Q: A tyrosine on one strand of TnpV, a protein from Eubacteriales, lies against two helices of an 80-residue minibinder at once.

The TnpV target sequence is: MKEKIYDARTGMEYILIGDYYLPALKVPRTRPVGRWGMLHKAYLKLRKPAYYQSLLLNGKLDAVLADVEEQAAERYEVLIEQLSRREDVSEKLKEENQMEWVRRMRNLENRAAEIVKAELIYTFEGR

The starting binder is: SSLEYLRQLQIVINFFIEIIEMFKDGKPLEDIENMMKLVRAKIDQLANRFKDNPKARILFGDLKDILKPLEDRLEELKNQ

Structure prediction before any mutation:
Amino acid sequence: MKEKIYDARTGMEYILIGDYYLPALKVPRTRPVGRWGMLHKAYLKLRKPAYYQSLLLNGKLDAVLADVEEQAAERYEVLIEQLSRREDVSEKLKEENQMEWVRRMRNLENRAAEIVKAELIYTFEGR
Amino acid sequence: SSLEYLRQLQIVINFFIEIIEMFKDGKPLEDIENMMKLVRAKIDQLANRFKDNPKARILFGDLKDILKPLEDRLEELKNQ
Repeated sequence: MKEKIYDARTGMEYILIGDYYLPALKVPRTRPVGRWGMLHKAYLKLRKPAYYQSLLLNGKLDAVLADVEEQAAERYEVLIEQLSRREDVSEKLKEENQMEWVRRMRNLENRAAEIVKAELIYTFEGR
Repeated sequence: SSLEYLRQLQIVINFFIEIIEMFKDGKPLEDIENMMKLVRAKIDQLANRFKDNPKARILFGDLKDILKPLEDRLEELKNQ
């Protein structure tokens, strides 16, 4: 089956999604959603399904996920800087013992991610 | 406005995408059925709201027609 078809009745292109042709709308670019926004989406679908459905019905899901993505990314970067400074995970350590630097960096990245998840990902604005 | 029906169309398309993903992920059939009831109600509401726009009538009619095979798929799965 063709991935795209044109329908002169509507003047629109239709794109194949699963087994179904759906209109392909030309919409303005949305704000980016990366790993943090996708984790929050999964959380909302699993733990807050009524809120998730409300966001879907009102067309607000993309904006909420983009806000979380931006906030989480900023928080994560701040935490990485703070933890690496506190725990002496530095460029000097990397030059002197690269494998130890990798081990410590991985550890603080995991801990920063868990903080971001607890603060911004595994929660919702309805509280 | 003349663009409002396109915004509403995008909301409905996002619902269809979610339903298709639920089928692929093997989600509970009751949850899929509830989502389909919501999208059917939304399409009926929008078809009435934009009944005086000829292009919107065609588009929402097409979306109603897509619902039929999805509903048939759900009934098929419920009988397995």

What surrounds that tyrosine?

A: Target Tyr20 belongs to a stretch of strands and loops that includes Leu22, Pro23 and Leu25. A helical patch adds Lys45, Tyr52, Gln53, Leu56 and Leu57. All structures here are modelled, and all binding effects are predicted from them rather than measured. Each round mutates the parent sequence, meaning the best binder so far.

Q: How is binding affected by Met35Arg?

A: Negatively, in the prediction. Met35, on binder helix 2, rests against target Gln53. The arginine variant has no reliable pose, so its contacts cannot explain the loss.

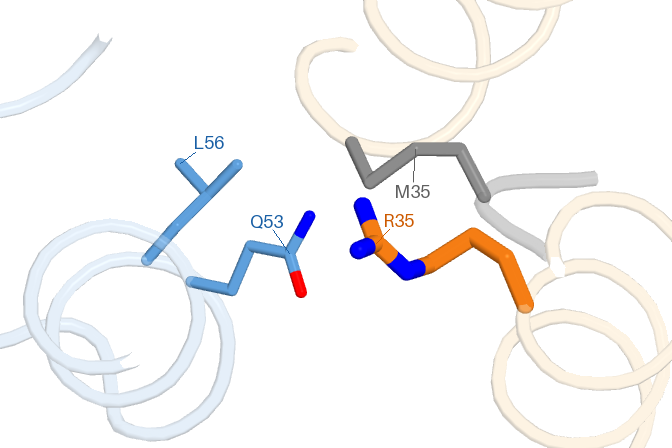
Met35Arg, with the old side chain gray, the new one orange, and target Gln53 and Leu56 blue. In every panel, a dashed line is a polar contact in that particular model; the text counts only contacts that most of the models share.

Q: Does Met35Leu hurt binding?

A: Yes, it hurts predicted binding. It is unclear whether leucine still reaches target Gln53, since the pose is uncertain. Being hydrophobic is apparently not enough here.

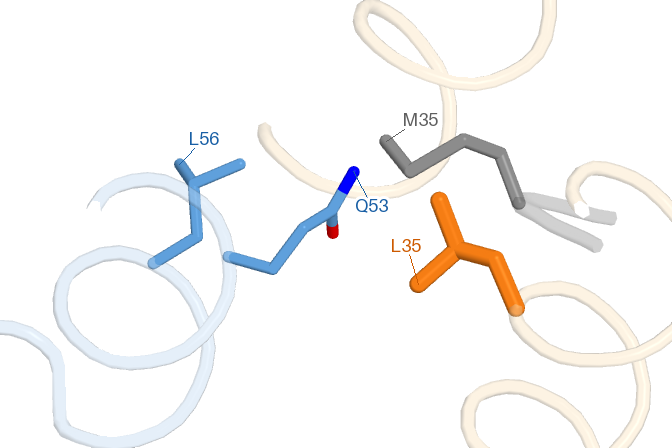
Met35Leu beside target Gln53 and Leu56.

Q: Would Asp44Glu make a stronger or weaker binder?

A: Neither; predicted binding is comparable, so Asp44 stays. Neither acid at this helix 2 position holds a steady contact with the target, although binder Leu59 now meets target Pro23.

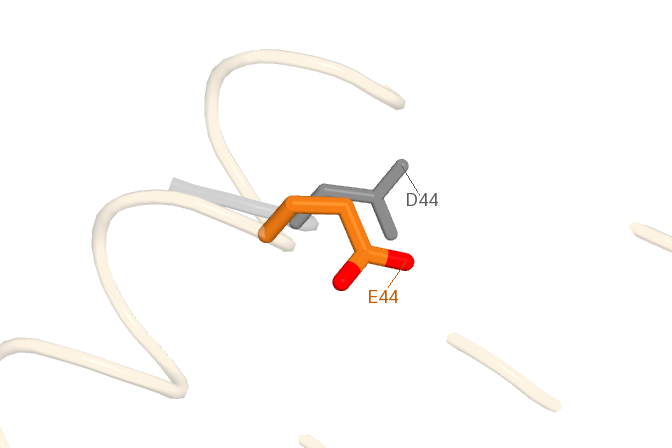
Asp44Glu, with no target residue close enough to draw.

Q: Is Lys42Leu a gain-of-affinity mutation?

A: No, it reduces predicted affinity. Lys42, on binder helix 2, only grazes target Leu57, and the leucine variant cannot be placed with confidence, leaving the cause open.

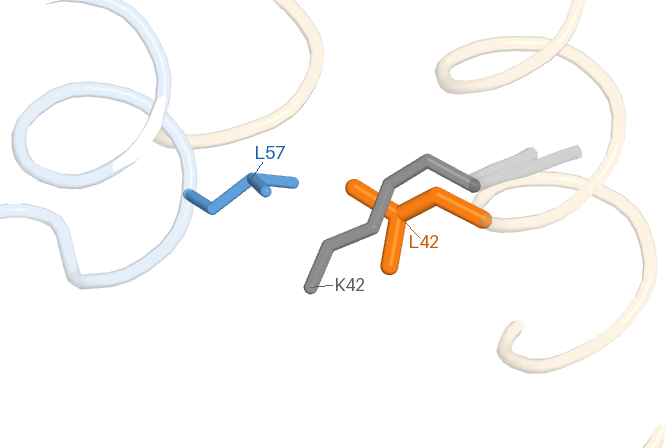
Lys42Leu beside target Leu57.

Q: What does Leu59Ile do to binding?

A: Little, as modelled, and Leu59 stays. Both isomers on binder helix 3 lie against target Thr10 and Met12. Binder Lys55 loses its hydrogen bond to the backbone of that threonine without evident cost.

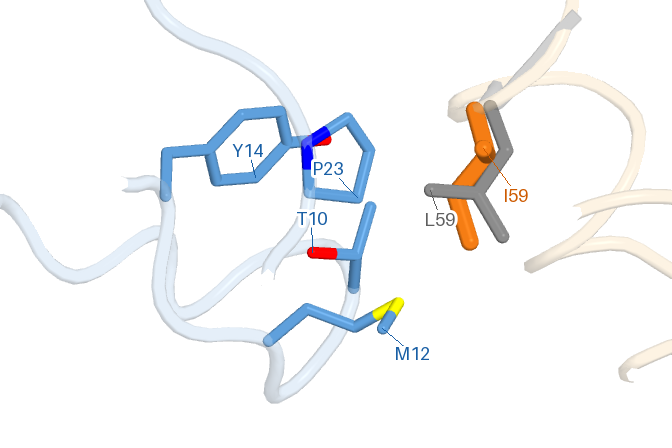
Leu59Ile among target Thr10, Met12, Tyr14 and Pro23.

Q: Does Leu70Ile hurt binding?

A: No, predicted binding is essentially unchanged. Either side chain on helix 3 leans on target Tyr20, presumably offering the ring a similar nonpolar surface. The parent sequence keeps leucine.

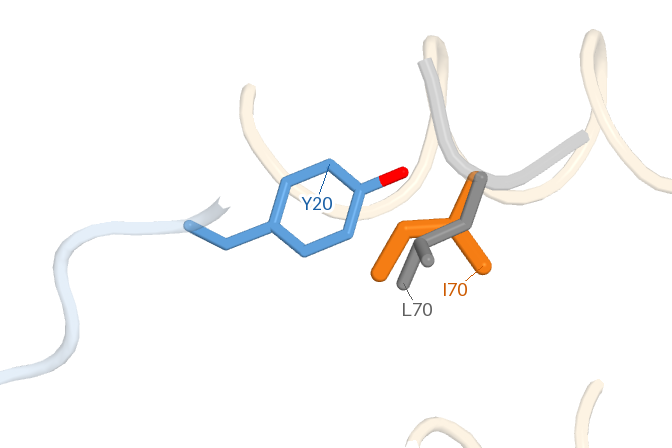
Leu70Ile beside target Tyr20.

Q: With Glu18Trp, Lys55Leu and Leu59Thr together, is the binder stronger or weaker?

A: Weaker, by prediction. Glu18, on binder helix 1, forms a salt bridge with target Lys45 and a hydrogen bond with target Tyr52, while binder Lys55 and Leu59 both meet target Thr10. The variant has no dependable pose, and no single mutation can be blamed.

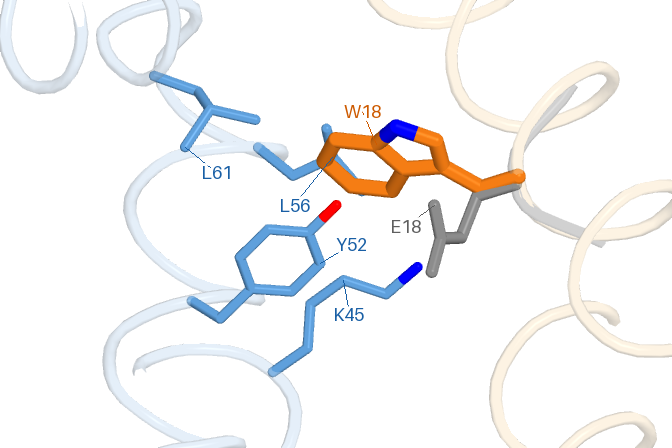
Glu18Trp laid onto the earlier design's pose, near target Lys45, Tyr52, Leu56 and Leu61.

Q: Does Met35His gain affinity?

A: No, computed affinity falls. Methionine's contact with target Gln53 gives way to an uncertain pose, so a small polar ring seems a poor substitute. The starting binder remains the parent sequence.

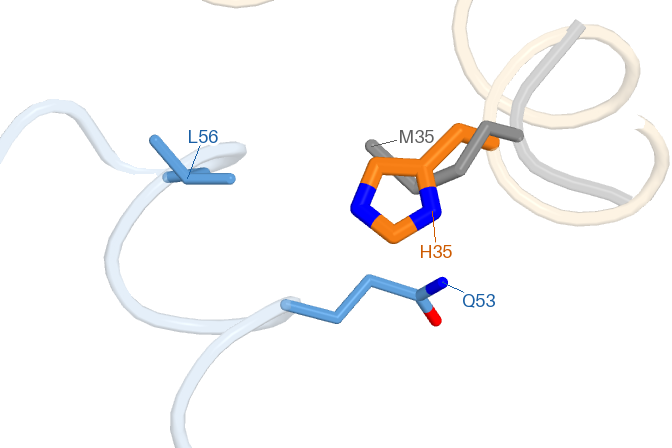
Met35His beside target Gln53 and Leu56.

Q: How is binding affected by Met35Phe?

A: Positively, in the prediction, and this becomes the parent sequence. Phenylalanine keeps the contact with target Gln53 and also reaches target Leu57. A large nonpolar ring may fill this spot better than methionine, leucine, histidine or arginine. Elsewhere, binder Leu38 replaces Ile11 against target Leu57, binder Ile13 gains target Leu22, and binder Glu18 loses its hydrogen bond.

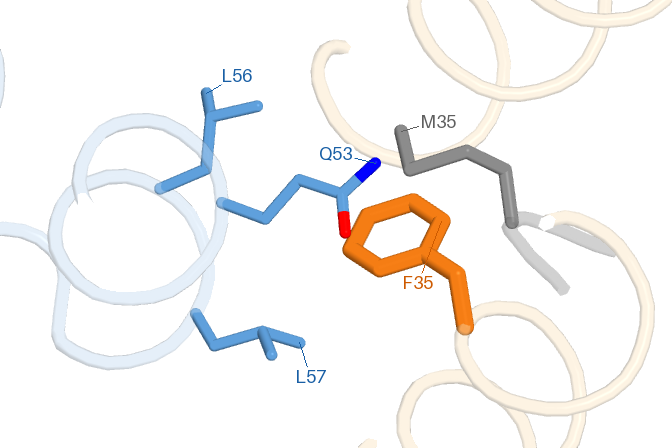
Met35Phe beside target Gln53, Leu56 and Leu57.

Q: Does Leu9Gly hurt binding?

A: No, it helps predicted binding and is carried forward. Leu9, on binder helix 1, presses on target Leu25, which glycine hardly reaches. Binder Leu6 and Leu59 now meet that leucine as Gln10 leaves it, and binder Glu18 regains its hydrogen bond to target Tyr52. Glycine usually destabilizes helices, but removing bulk may let its neighbours settle closer.

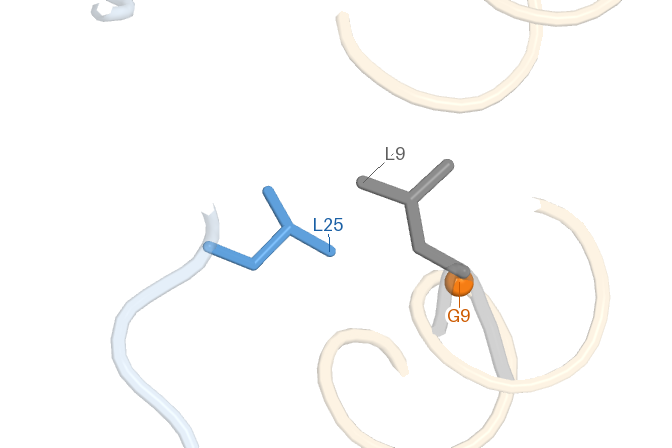
Leu9Gly beside target Leu25.

Q: Would Gly9Glu give a stronger or weaker binder?

A: Far weaker, as modelled, so glycine stays. Glutamate only brushes target Pro23 and Lys26. Some contacts appear elsewhere, but binder Leu6, Ile13 and Leu38 lose target Leu25, Leu22 and Leu57, respectively. The position probably has little room, especially for a charge beside nonpolar residues.

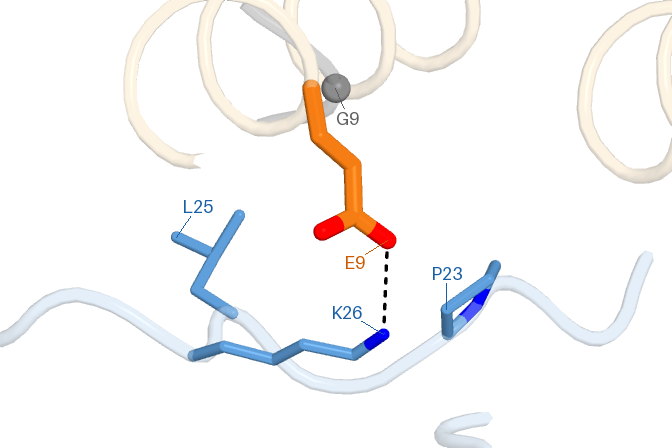
Gly9Glu near target Pro23, Leu25 and Lys26.

Q: Do Arg7Trp, Phe35Gln and Pro69Phe together raise affinity?

A: No, they reduce predicted affinity. Binder position 7 skims target Val27 either way, and Phe69 sits more fully on target Tyr20 than proline does. Binder Gln35 hydrogen-bonds to target Gln53 but gives up the ring's contacts with target Leu56 and Leu57. That loss is a plausible cause, though it is not isolated.

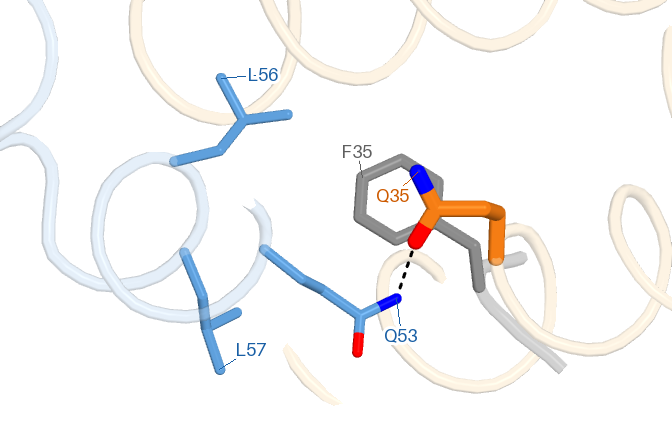
Phe35Gln beside target Gln53, Leu56 and Leu57.

Q: How is binding affected by Leu6Asp?

A: It isn't, really, in the prediction, and Leu6 stays. This helix 1 leucine rests on target Leu25, whereas aspartate only grazes target Leu25, Lys26 and Val27. The leucine's contact appears dispensable.

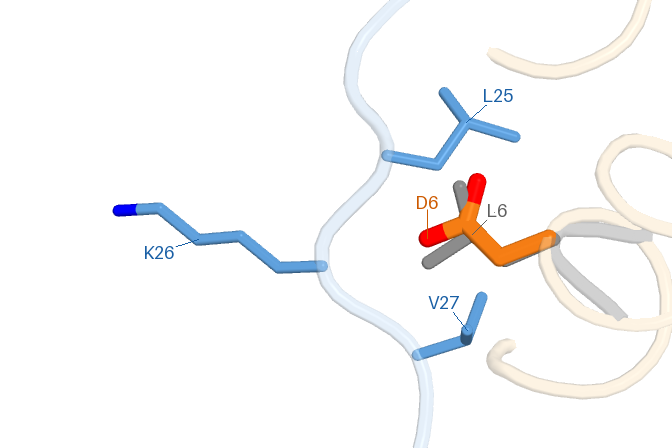
Leu6Asp near target Leu25, Lys26 and Val27.

Q: Do Arg7Glu, Phe15Ala and Ile20Gln hurt binding?

A: No, they help predicted binding greatly, and all three helix 1 mutations enter the parent sequence. Binder Glu7 lies against target Pro28, where arginine only skims Val27. Binder Ala15 largely withdraws from target Leu56 and Leu57. Binder Gln20 keeps isoleucine's contact with target Tyr20, and its amide adds hydrogen bonds to the target backbone at Ile17 and Asp19. Target Leu57 also gains a contact with binder Ile11 and a backbone hydrogen bond from binder Lys42. The credit belongs to the set.

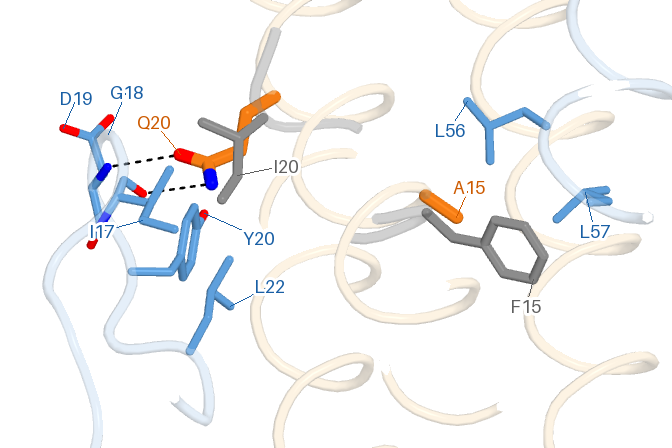
Ile20Gln and Phe15Ala, with target Ile17, Asp19, Tyr20, Leu56 and Leu57.

Q: Would Glu18Pro make the binder stronger or weaker?

A: Weaker, by prediction. Proline still touches target Leu56 but loses the salt bridge to target Lys45 and the hydrogen bond to target Tyr52. Lacking a backbone amide hydrogen, it may also distort helix 1.

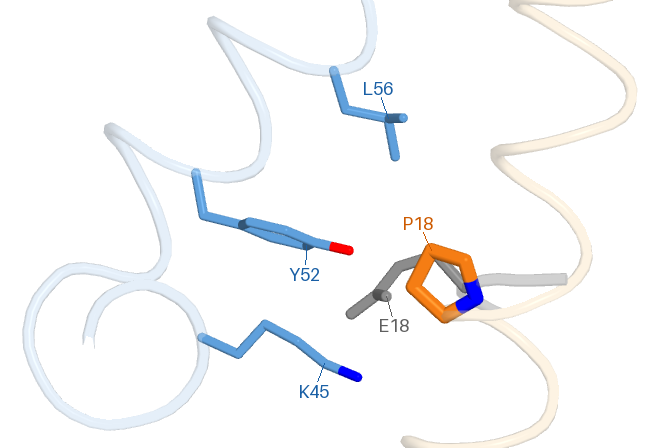
Glu18Pro near target Lys45, Tyr52 and Leu56.

Q: Are Gln10His, Phe35Asp and Val39Glu a gain-of-affinity combination?

A: No, predicted affinity drops sharply. In the parent sequence, Gln10 meets target Val27, Phe35 covers target Gln53 and Leu57, and Val39 brushes that same leucine. The variant has no trustworthy pose. Two acids near a nonpolar patch may be costly, but the mutations' effects cannot be separated.

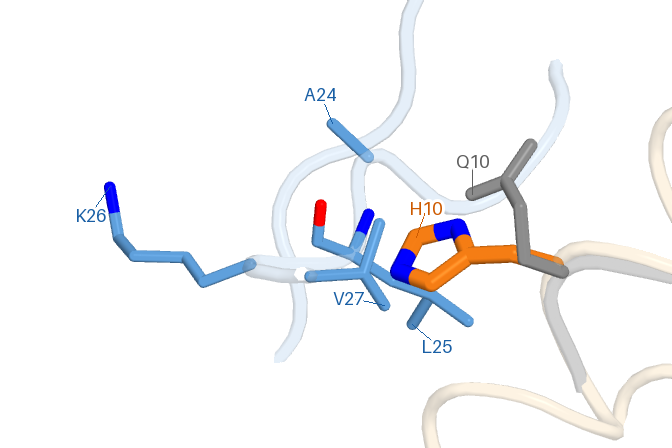
Gln10His laid onto the earlier design's pose, near target Ala24, Leu25, Lys26 and Val27.

Q: How do Glu7Arg, Gln20Ile and Asp62Thr affect binding?

A: Hardly at all, as computed, so the parent sequence stands. Binder Arg7 leaves target Pro28, and binder Ile20 keeps target Tyr20 but loses the backbone hydrogen bonds. On helix 3, Thr62 stays against target Met12 and Tyr14 without aspartate's hydrogen bond to that tyrosine. Undoing two of the earlier three mutations so cheaply hints that Phe15Ala matters, though Asp62Thr could be compensating.

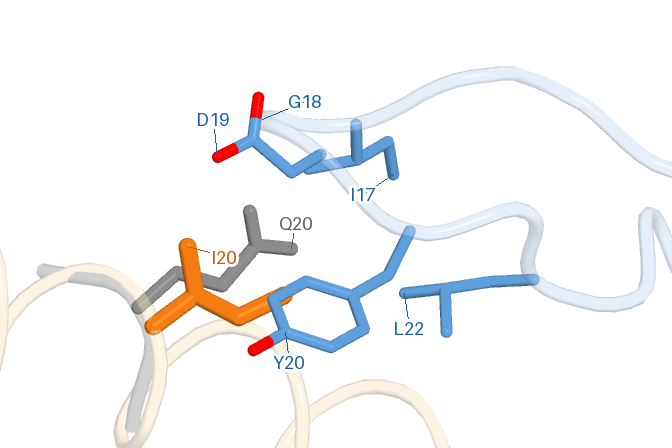
Gln20Ile near target Ile17, Gly18, Asp19, Tyr20 and Leu22.

Q: Do Phe35Val, Asp62Pro and Leu63Phe hurt binding?

A: Yes, they hurt predicted binding badly. Binder Val35 reaches target Gln53 but not Leu57, whose backbone also loses its bond to binder Lys42. Binder Pro62 and Phe63 only graze target Tyr14 and Pro23, respectively, where their predecessors sit snugly. Lost packing and a proline within helix 3 could both contribute.

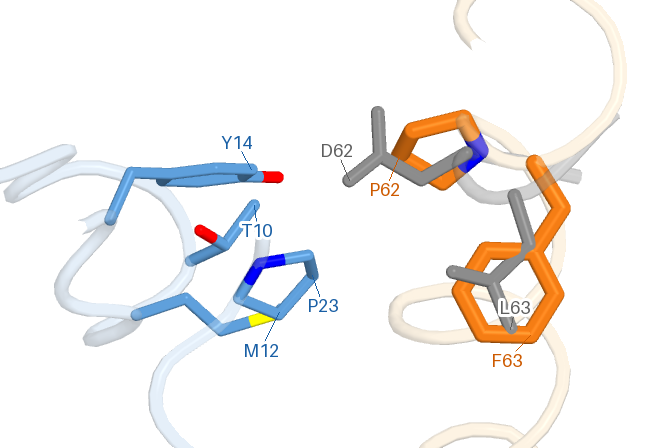
Asp62Pro and Leu63Phe near target Thr10, Met12, Tyr14 and Pro23.

Q: Is Glu7Asp a gain-of-affinity mutation?

A: No, predicted affinity is about the same, and Glu7 stays. Glutamate rests on target Pro28, while the shorter aspartate just brushes target Val27 and Pro28, suggesting that this contact adds little.

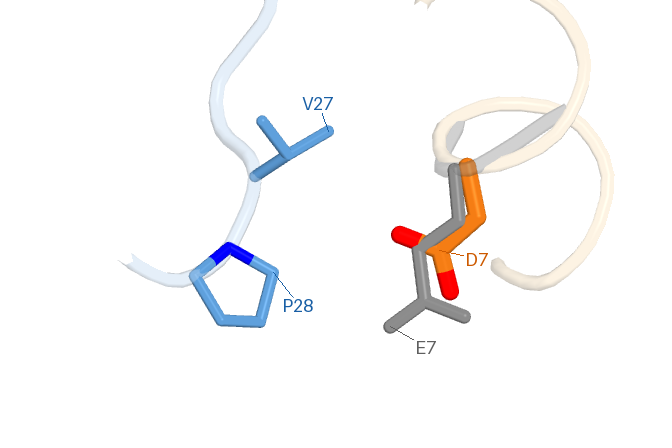
Glu7Asp near target Val27 and Pro28.

Q: Which design is best overall?

A: The one carrying Arg7Glu, Leu9Gly, Phe15Ala, Ile20Gln and Met35Phe. It is predicted to bind far better than the start, with a confidently modelled interface.

Its sequence is: SSLEYLEQGQIVINAFIEIQEMFKDGKPLEDIENFMKLVRAKIDQLANRFKDNPKARILFGDLKDILKPLEDRLEELKNQ

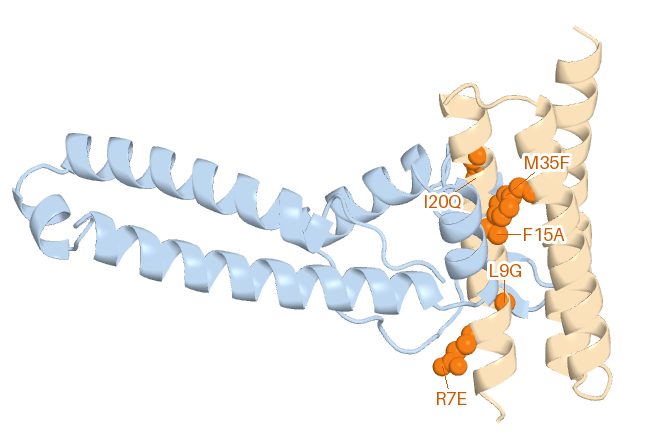
The whole final complex, with the target pale blue, the binder pale orange, and side chains that differ from the start as orange spheres.

Q: What does this target want from a binder?

A: The predictions favor a large nonpolar ring at binder position 35, against target Gln53 and Leu57, and glycine at position 9, beside target Leu25. They also favor keeping binder Glu18 paired with target Lys45 and Tyr52. Alanine at 15 and glutamine at 20 are supported only as part of a set.

Nonpolar binder residues at 13, 16, 17, 59, 63, 66, 69 and 70 cover the target's strands around Tyr20, Leu22 and Pro23. Isoleucine serves about as well as leucine at binder positions 59 and 70, and positions 6, 7 and 44 tolerate the single mutations tried.

The predictions disfavor arginine, leucine or histidine at binder position 35, bulk or negative charge at 9, leucine at 42 and proline at 18. Combinations that put acids beside target Leu57, or that shrink binder Phe35 while introducing Pro62 and Phe63, fare especially poorly.